The target is LpqV, a protein from Mycobacteriaceae, and the sequence used here may be only one domain of it. The binder is a nanobody, a single antibody domain that recognises its target mainly through three loops, CDR1, CDR2 and CDR3. Residues are numbered sequentially along each chain as shown, not by an antibody scheme.

Target, LpqV: MTTAVGAPAESTEDDYFQACMAARTWMEQRGDDLRVQIEPYLAMVQSTQSAGPATFGAPWSELSAGQQSAVIVAVEAAADRMCG

Binder, starting design: QVQLQESGGGLVQAGGSLRLSCAASGRLSDFNSVGWFRQAPGKEREFVATILRIGDKQYYTDSVKGRFTISRDNAKNTVYLQMNSLKPDDTAVYYCAARKFLIGLSGYFSVRIYWGQGTQVTVSS

Predicted structure:
Amino acid sequence: MTTAVGAPAESTEDDYFQACMAARTWMEQRGDDLRVQIEPYLAMVQSTQSAGPATFGAPWSELSAGQQSAVIVAVEAAADRMCG
Amino acid sequence: QVQLQESGGGLVQAGGSLRLSCAASGRLSDFNSVGWFRQAPGKEREFVATILRIGDKQYYTDSVKGRFTISRDNAKNTVYLQMNSLKPDDTAVYYCAARKFLIGLSGYFSVRIYWGQGTQVTVSS
């Protein structure tokens, strides 16, 4: 079953929060206008293939399309300072 | 539709305490998270604290850790923010926000956010 991004486990809610906060932290290190940092941040996480909280503990290429969508939504929320 | 109503704001001296409440018209347990944001005049709205539905995990922005405590009472359909050791920098309008995760038939992810009207907190020195 590949709908696990929306699975009821606490990891989904926590994963979203952690991805959002990772993005916000990265963006804030680069200036106060976080929206200009969305594209550079996404390019970085997509290319580095790290398995950290930014991408739910797995490299970008291993995420399902739904999980990739959730990371993008989290990054957009981070740019608006709306993690929480 | 879900409505959120904040209460408990007011004027307080530095070092004092306030307890904010966020009452929901629908079931609070239907949301993936409920939390608090604040906005001071001329500043961006910022995250303060949130409580996640599963496991009641709590997260706080660094500037309020150890001073603020978020909690949830599902029976009263209310989320609380206990604010201790208040500082003038805590002066802001505080907004309750509830999040619901939506997953479409094709599996794409989105988030619906419901906002309260805000309650003013003013901390004088």

In its modelled pose, the starting nanobody lay across helices and loops of the target, and three regions of contact stood out. The first was acidic: target residues E13 and D14 faced binder residues N32, L52, R53, I54 and K57, with R53 and K57 forming salt bridges to E13 and D14 respectively. The second was a largely nonpolar patch made by Y16, A70 and V73 of the target, together with S69, where F109 of the binder's CDR3 was buried. The third was the end of the target chain, R81 to G84, touched by S33, T50 and R99 and by framework residues F37, E44, F47 and W115. F101 bridged the first two regions, and Y59 reached D14, F17 and Q18.

No binding was measured here: the structures and every gain or loss come from computation alone. Mutations were made on the best design so far, called the reference. A variant that scored above it became the new reference; otherwise the reference stayed as it was.

The opening round combined T50I and K57Y, both in CDR2. The pair was predicted to be severely damaging, and the reference stood. T50 had sat against F17 and G84 of the target, its side chain hydrogen-bonded to the backbone of G84, while K57 had paired with D14. The model could not place the variant with confidence, so its new contacts are unknown. A likely reason is lost polarity and charge, since isoleucine cannot make that hydrogen bond and tyrosine cannot form a salt bridge. The two effects cannot be separated.

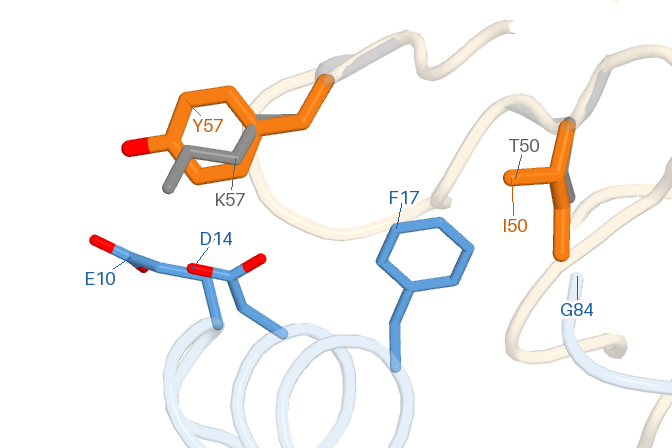
Close-up of T50I and K57Y, laid onto the earlier design's pose, with old side chains in gray, new ones in orange and target residues E10, D14, F17 and G84 in blue. In every panel, a dashed line is a polar contact in that particular model; the text goes by what most predictions agree on, which may be fewer bonds.

F109T came next, alone, in CDR3. It scored far below the reference and was dropped. F109 had packed against Y16, S69, A70 and V73 of the target, and its backbone had hydrogen-bonded to S69. No reliable pose emerged for the variant. Threonine is smaller, more polar and not aromatic, so it probably fills this patch poorly.

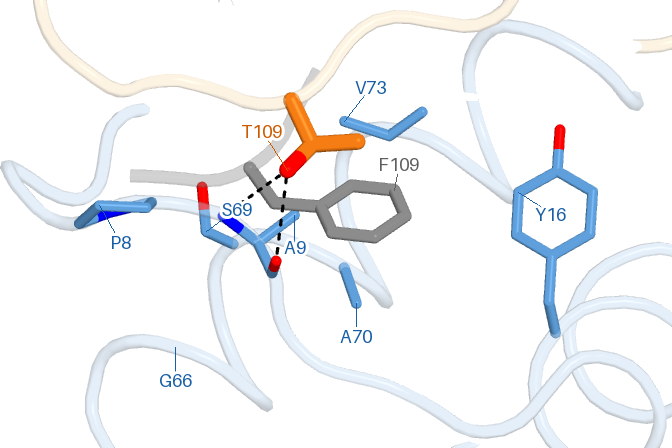
Close-up of F109T with target residues P8, A9, Y16, G66, S69, A70 and V73.

The following round paired L52R in CDR2 with G107N in CDR3. Its predicted loss was large, and neither mutation was kept. L52 had rested on E13 and D14 of the target; G107 had only grazed G66. On charge alone, an arginine beside two acidic residues might look attractive, yet the variant had no trustworthy pose. The contacts do not show why it failed, or which mutation was responsible.

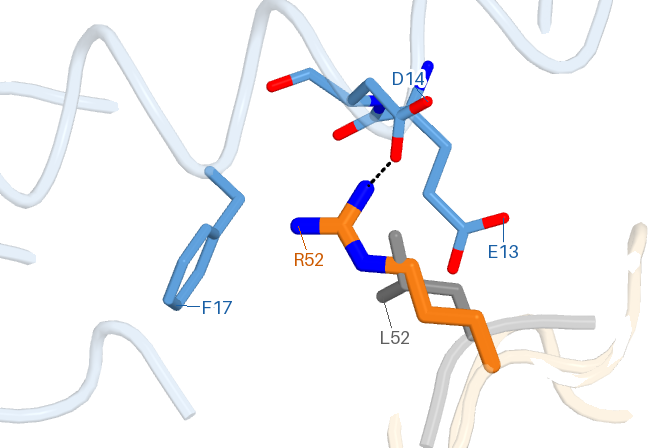
Close-up of L52R with target residues E13, D14 and F17.

I54Q and F101D were then tried together, one in CDR2 and one in CDR3. This variant also underperformed by a wide margin in silico, leaving the reference unchanged. I54 had packed on A9, E10 and E13 of the target and made a backbone hydrogen bond to E13, while F101 had lain against T12, E13 and Y16. The new arrangement could not be modelled confidently. One plausible cause is repulsion, because F101D puts a negative charge where the phenylalanine had touched the acidic E13. The glutamine may have contributed too.

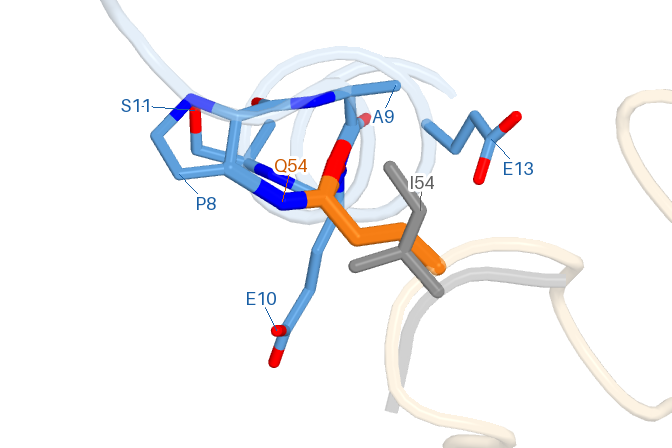
Close-up of I54Q with target residues P8, A9, E10, S11 and E13.

L52R returned, this time with G107V. The pair was expected to be a far weaker binder than the reference, which was retained. As before, the arginine replaced a leucine lying on E13 and D14 of the target, and position 107 had little contact to lose. Again the pose was uncertain. Changing the partner from asparagine to valine had not rescued the variant, which makes L52R the likelier culprit without proving it.

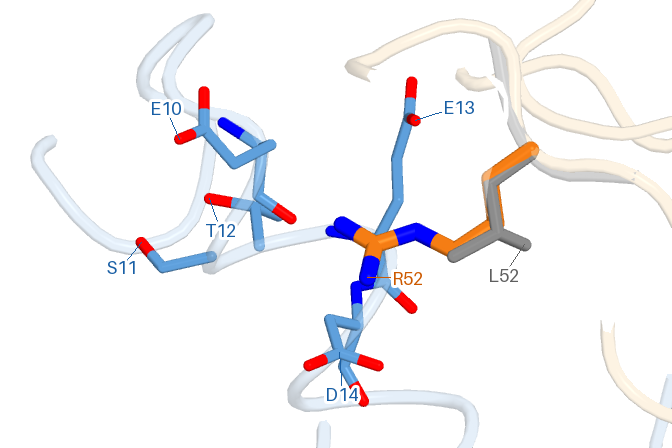
Close-up of L52R, laid onto the earlier design's pose, with target residues E10, S11, T12, E13 and D14.

In another round L52R was joined by Y59L, also in CDR2. The result was a large predicted loss, and the reference carried on. Y59 had hydrogen-bonded to D14 and Q18 of the target and packed on F17. Leucine could still offer a nonpolar surface but has no hydroxyl group for hydrogen bonding, a probable cost. With no dependable pose and L52R present as well, the share due to Y59L remains unknown.

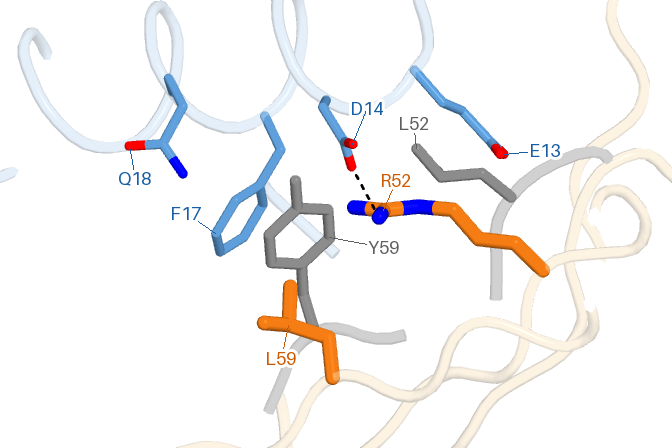
Close-up of L52R and Y59L with target residues E13, D14, F17 and Q18.

I103M and Y108D changed two CDR3 positions at once. The pair outperformed the reference in silico and became the new reference. Position 103 had no lasting contact with the target before or after the change, and position 108 merely brushed S69 in both versions. The contacts therefore do not explain the gain, and it cannot be assigned to either mutation.

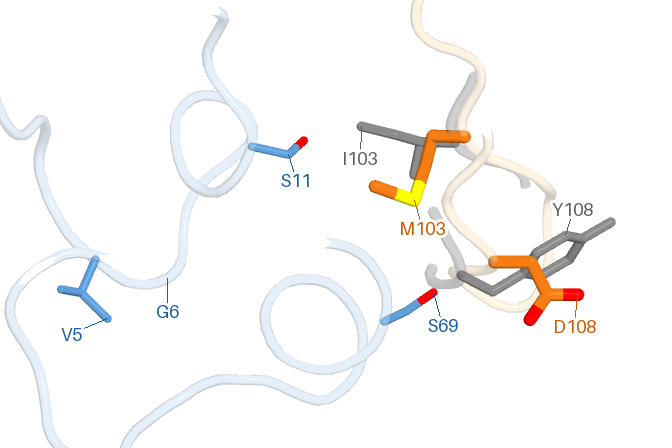
Close-up of I103M and Y108D with target residues V5, G6, S11 and S69.

On this new background, L52V was combined with F109N. The variant scored far below the reference and was not carried forward. L52 still lay on E13 and D14 of the target, and F109 still occupied the patch formed by Y16, S69, A70 and V73. Neither replacement could be placed confidently. Asparagine is polar and lacks an aromatic ring, so a poor match to the mostly nonpolar patch is a reasonable inference, though the shorter valine may also have mattered.

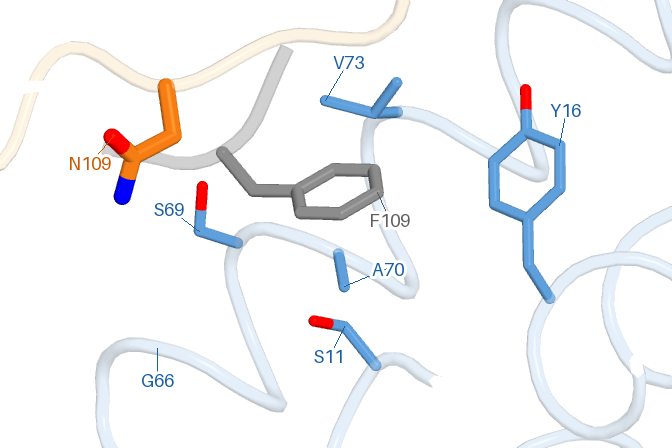
Close-up of F109N, laid onto the earlier design's pose, with target residues S11, Y16, G66, S69, A70 and V73.

F109Y was tested with I113V, both in CDR3. Together they were predicted to be damaging, though less severely than the preceding pair, and the reference held. Y109 kept all of its predecessor's listed contacts, including the backbone hydrogen bond to S69 of the target, and V113 packed on M82, which I113 had only skimmed. On contacts alone the variant looks sound. Tyrosine's added hydroxyl may be unwelcome in a mainly nonpolar setting, but the pairing leaves that open.

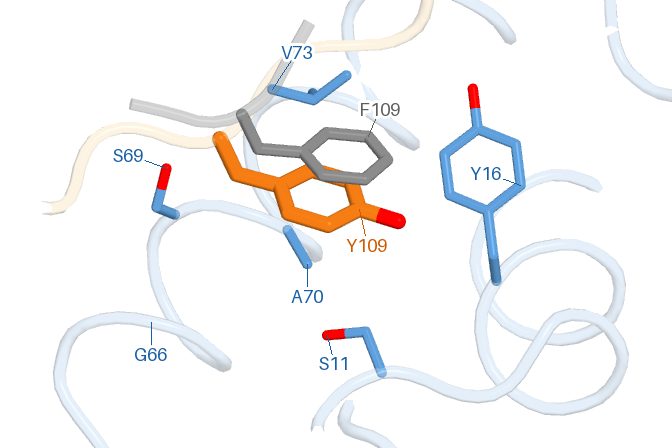
Close-up of F109Y with target residues S11, Y16, G66, S69, A70 and V73.

I54H and F109D were the next pair, in CDR2 and CDR3. A large predicted loss followed, and both were discarded. In the reference, I54 now packed on E13 of the target alone, while F109 kept its place against Y16, S69, A70 and V73. The variant lacked a confident pose. Placing a charged aspartate against a largely nonpolar patch is the more obvious liability, although the histidine cannot be cleared.

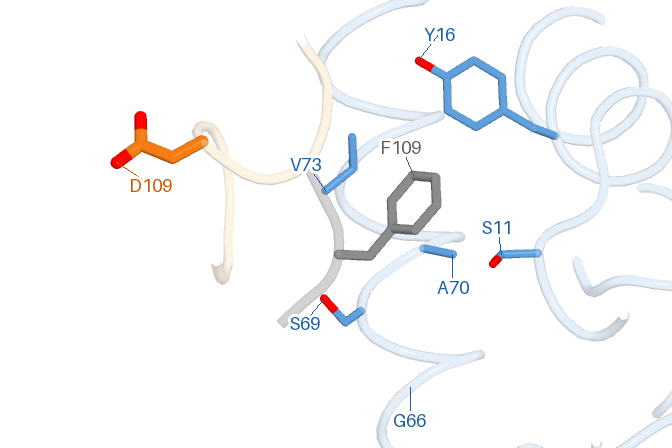
Close-up of F109D, laid onto the earlier design's pose, with target residues S11, Y16, G66, S69, A70 and V73.

R53K, a single mutation in CDR2, was predicted to be tolerated, scoring about level with the reference. It was not adopted. R53 had formed a salt bridge with E13 of the target; K53 kept the positive charge but only skimmed that residue, and neighbouring I54 lost its packing there too. That these losses carried no clear penalty suggests that this particular salt bridge contributes little to the predicted ranking.

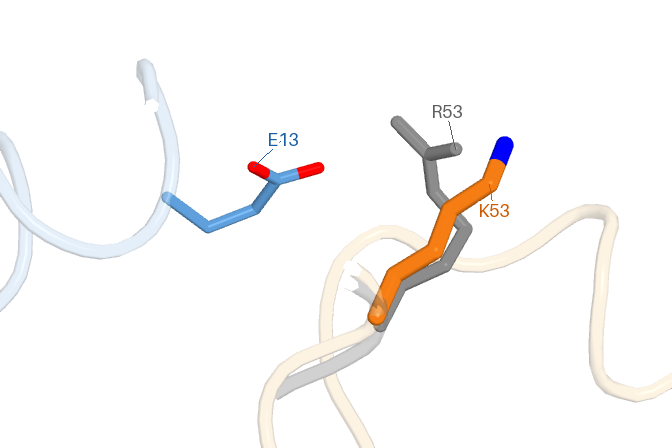
Close-up of R53K with target residue E13.

I54S in CDR2 and G104D in CDR3 were introduced together. The pair was predicted to be advantageous and became the reference. S54 exchanged the isoleucine's packing on E13 of the target for a hydrogen bond to the same residue, a sensible match between a small polar side chain and an acidic one. Position 104 had no steady contact in either version, so any contribution from G104D is unexplained, and the gain belongs to the pair.

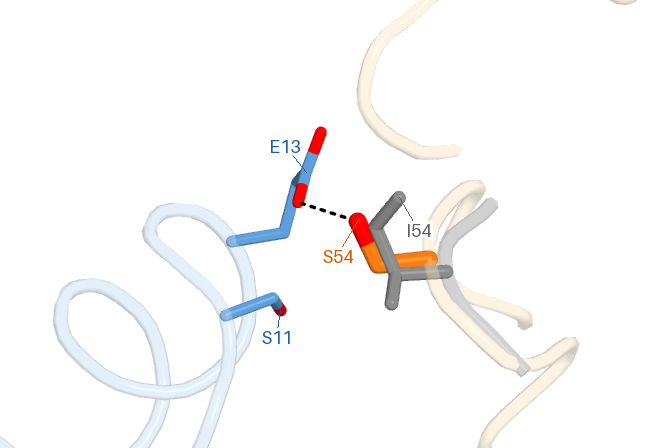
Close-up of I54S with target residues S11 and E13.

F109L then replaced the CDR3 phenylalanine on its own. It was expected to be a much weaker binder, and the reference was kept. L109 packed only on A70 of the target, giving up Y16, S69 and V73 along with the backbone hydrogen bond to S69. New packing by F37 on C83 and by E44 on R81 did not compensate. Leucine is nonpolar as well, so the patch seems to need the breadth of an aromatic ring and not just a greasy side chain.

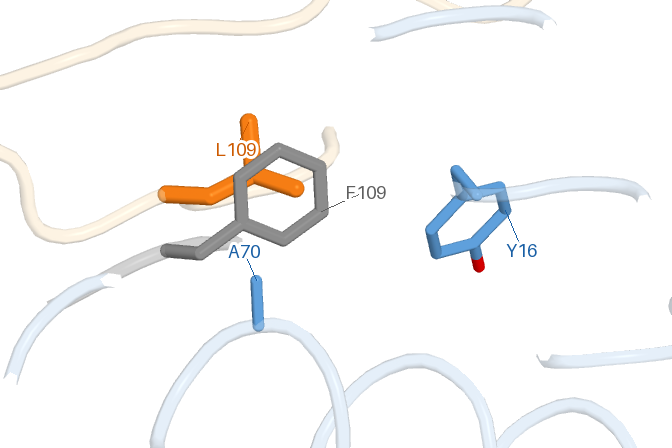
Close-up of F109L, with the old binder laid onto the new pose, and target residues Y16 and A70.

M103H altered a CDR3 position that had changed earlier. It underperformed the reference in silico and was rejected. By this stage M103 packed on G66 of the target, and H103 had no lasting contact. The loss of that nonpolar contact is a fitting, if modest, explanation.

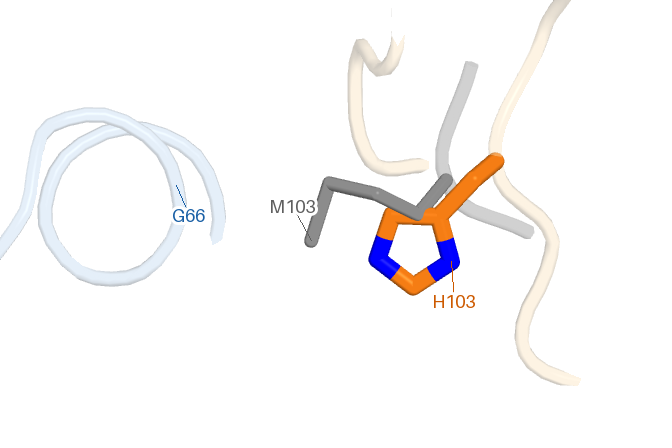
Close-up of M103H with target residue G66.

R99Y and F101L were made together in CDR3. The outcome was neutral, about equal to the reference, which remained in place. Y99 still hydrogen-bonded to the backbone of M82 and G84 of the target and packed on G84, and L101 still lay against T12, E13 and Y16. Preserved contacts fit the neutral result. A few extra ones, from E44 to R81, S54 to E13 and I113 to M82, brought no clear predicted gain.

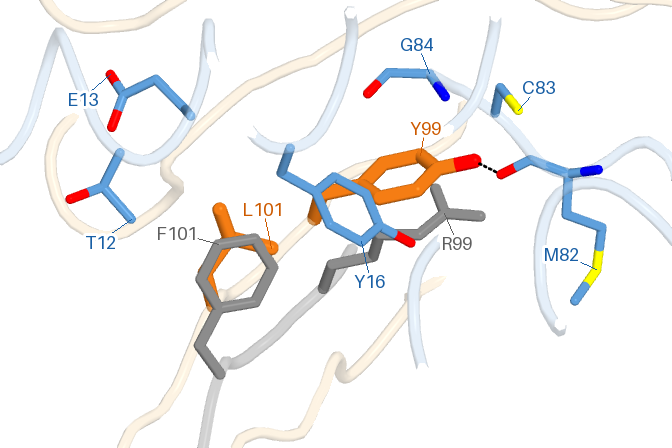
Close-up of R99Y and F101L with target residues T12, E13, Y16, M82, C83 and G84.

T50N and F101N were then combined. The variant scored below the reference and was set aside. N50 preserved the contacts of T50 with F17 and G84 of the target, but N101 only grazed Y16, where F101 had packed on T12, E13 and Y16. R99 also lost its hydrogen bond to the backbone of M82, while F37 and E44 gained packing near the chain end. Losing nonpolar surface at position 101 is the likelier problem, though T50N was never tested alone.

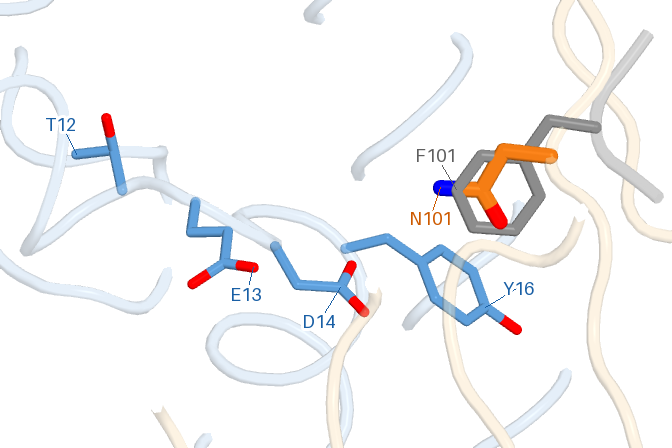
Close-up of F101N with target residues T12, E13, D14 and Y16.

R99K, a lone CDR3 mutation, scored above the reference and took its place. K99 kept the side-chain hydrogen bonds to the backbone of M82 and G84 of the target but no longer packed on G84, a contact that F37 picked up instead. Both residues are positively charged, so charge does not separate them; the slimmer lysine may simply fit better here.

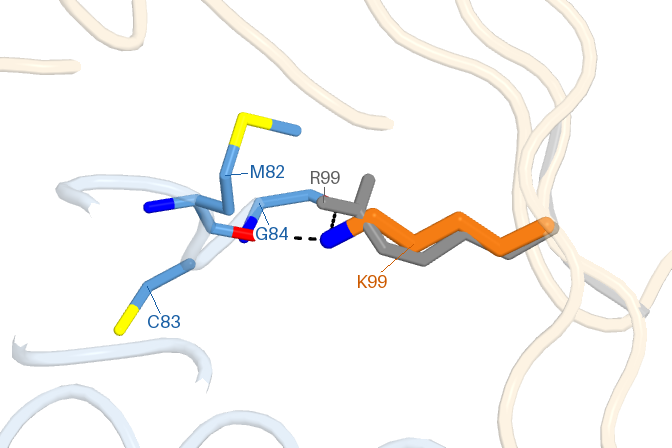
Close-up of R99K with target residues M82, C83 and G84.

That variant was the best design overall. It carries I54S, R99K, I103M, G104D and Y108D, and is predicted to be a far stronger binder than the starting design.

Binder, final design: QVQLQESGGGLVQAGGSLRLSCAASGRLSDFNSVGWFRQAPGKEREFVATILRSGDKQYYTDSVKGRFTISRDNAKNTVYLQMNSLKPDDTAVYYCAAKKFLMDLSGDFSVRIYWGQGTQVTVSS

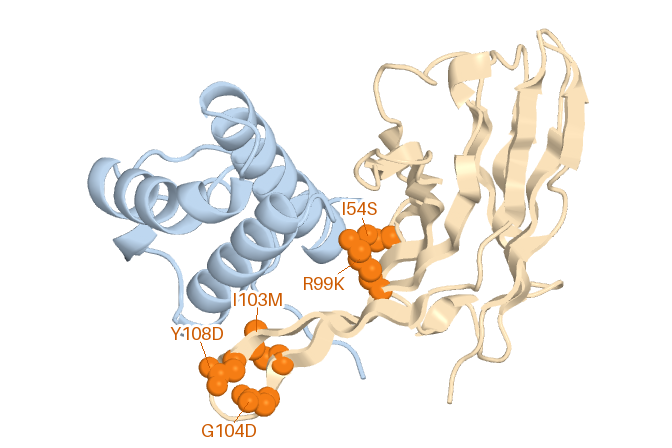
The whole final complex, with the target in pale blue, the binder in pale orange and the side chains that differ from the start shown as orange spheres.

What, then, does this target want from a binder? Above all, the predictions favor a phenylalanine at position 109, set against Y16, S69, A70 and V73. Threonine and leucine each failed badly there on their own, asparagine and aspartate failed badly in pairs, and even tyrosine, also paired, fell short with its contacts intact. Position 101 favors a nonpolar side chain over T12, E13 and Y16: leucine was tolerated alongside R99Y, whereas the pairs containing asparagine or aspartate lost ground.

Facing E13 and D14, the predictions favor a small hydrogen-bonding residue at position 54, with the caution that serine arrived together with G104D. Glutamine and histidine there appeared only in failed pairs. Position 53 accepts arginine or lysine. K57 and Y59 make fitting polar contacts and are best kept, though neither was tested alone. L52 also merits caution: every pair that changed it, to arginine or valine, fell far behind, so adding positive charge near acidic residues is no guarantee of a gain.

At the chain end, position 99 should offer a side chain that can hydrogen-bond to the backbone of M82 and G84; lysine is preferred to arginine. A threonine at position 50 suits F17 and G84, and isoleucine there is a risk. Methionine at position 103 is favored over histidine. The benefit seen with Y108D and G104D has no explanation in the contacts, a reminder that a contact list does not capture everything a prediction responds to.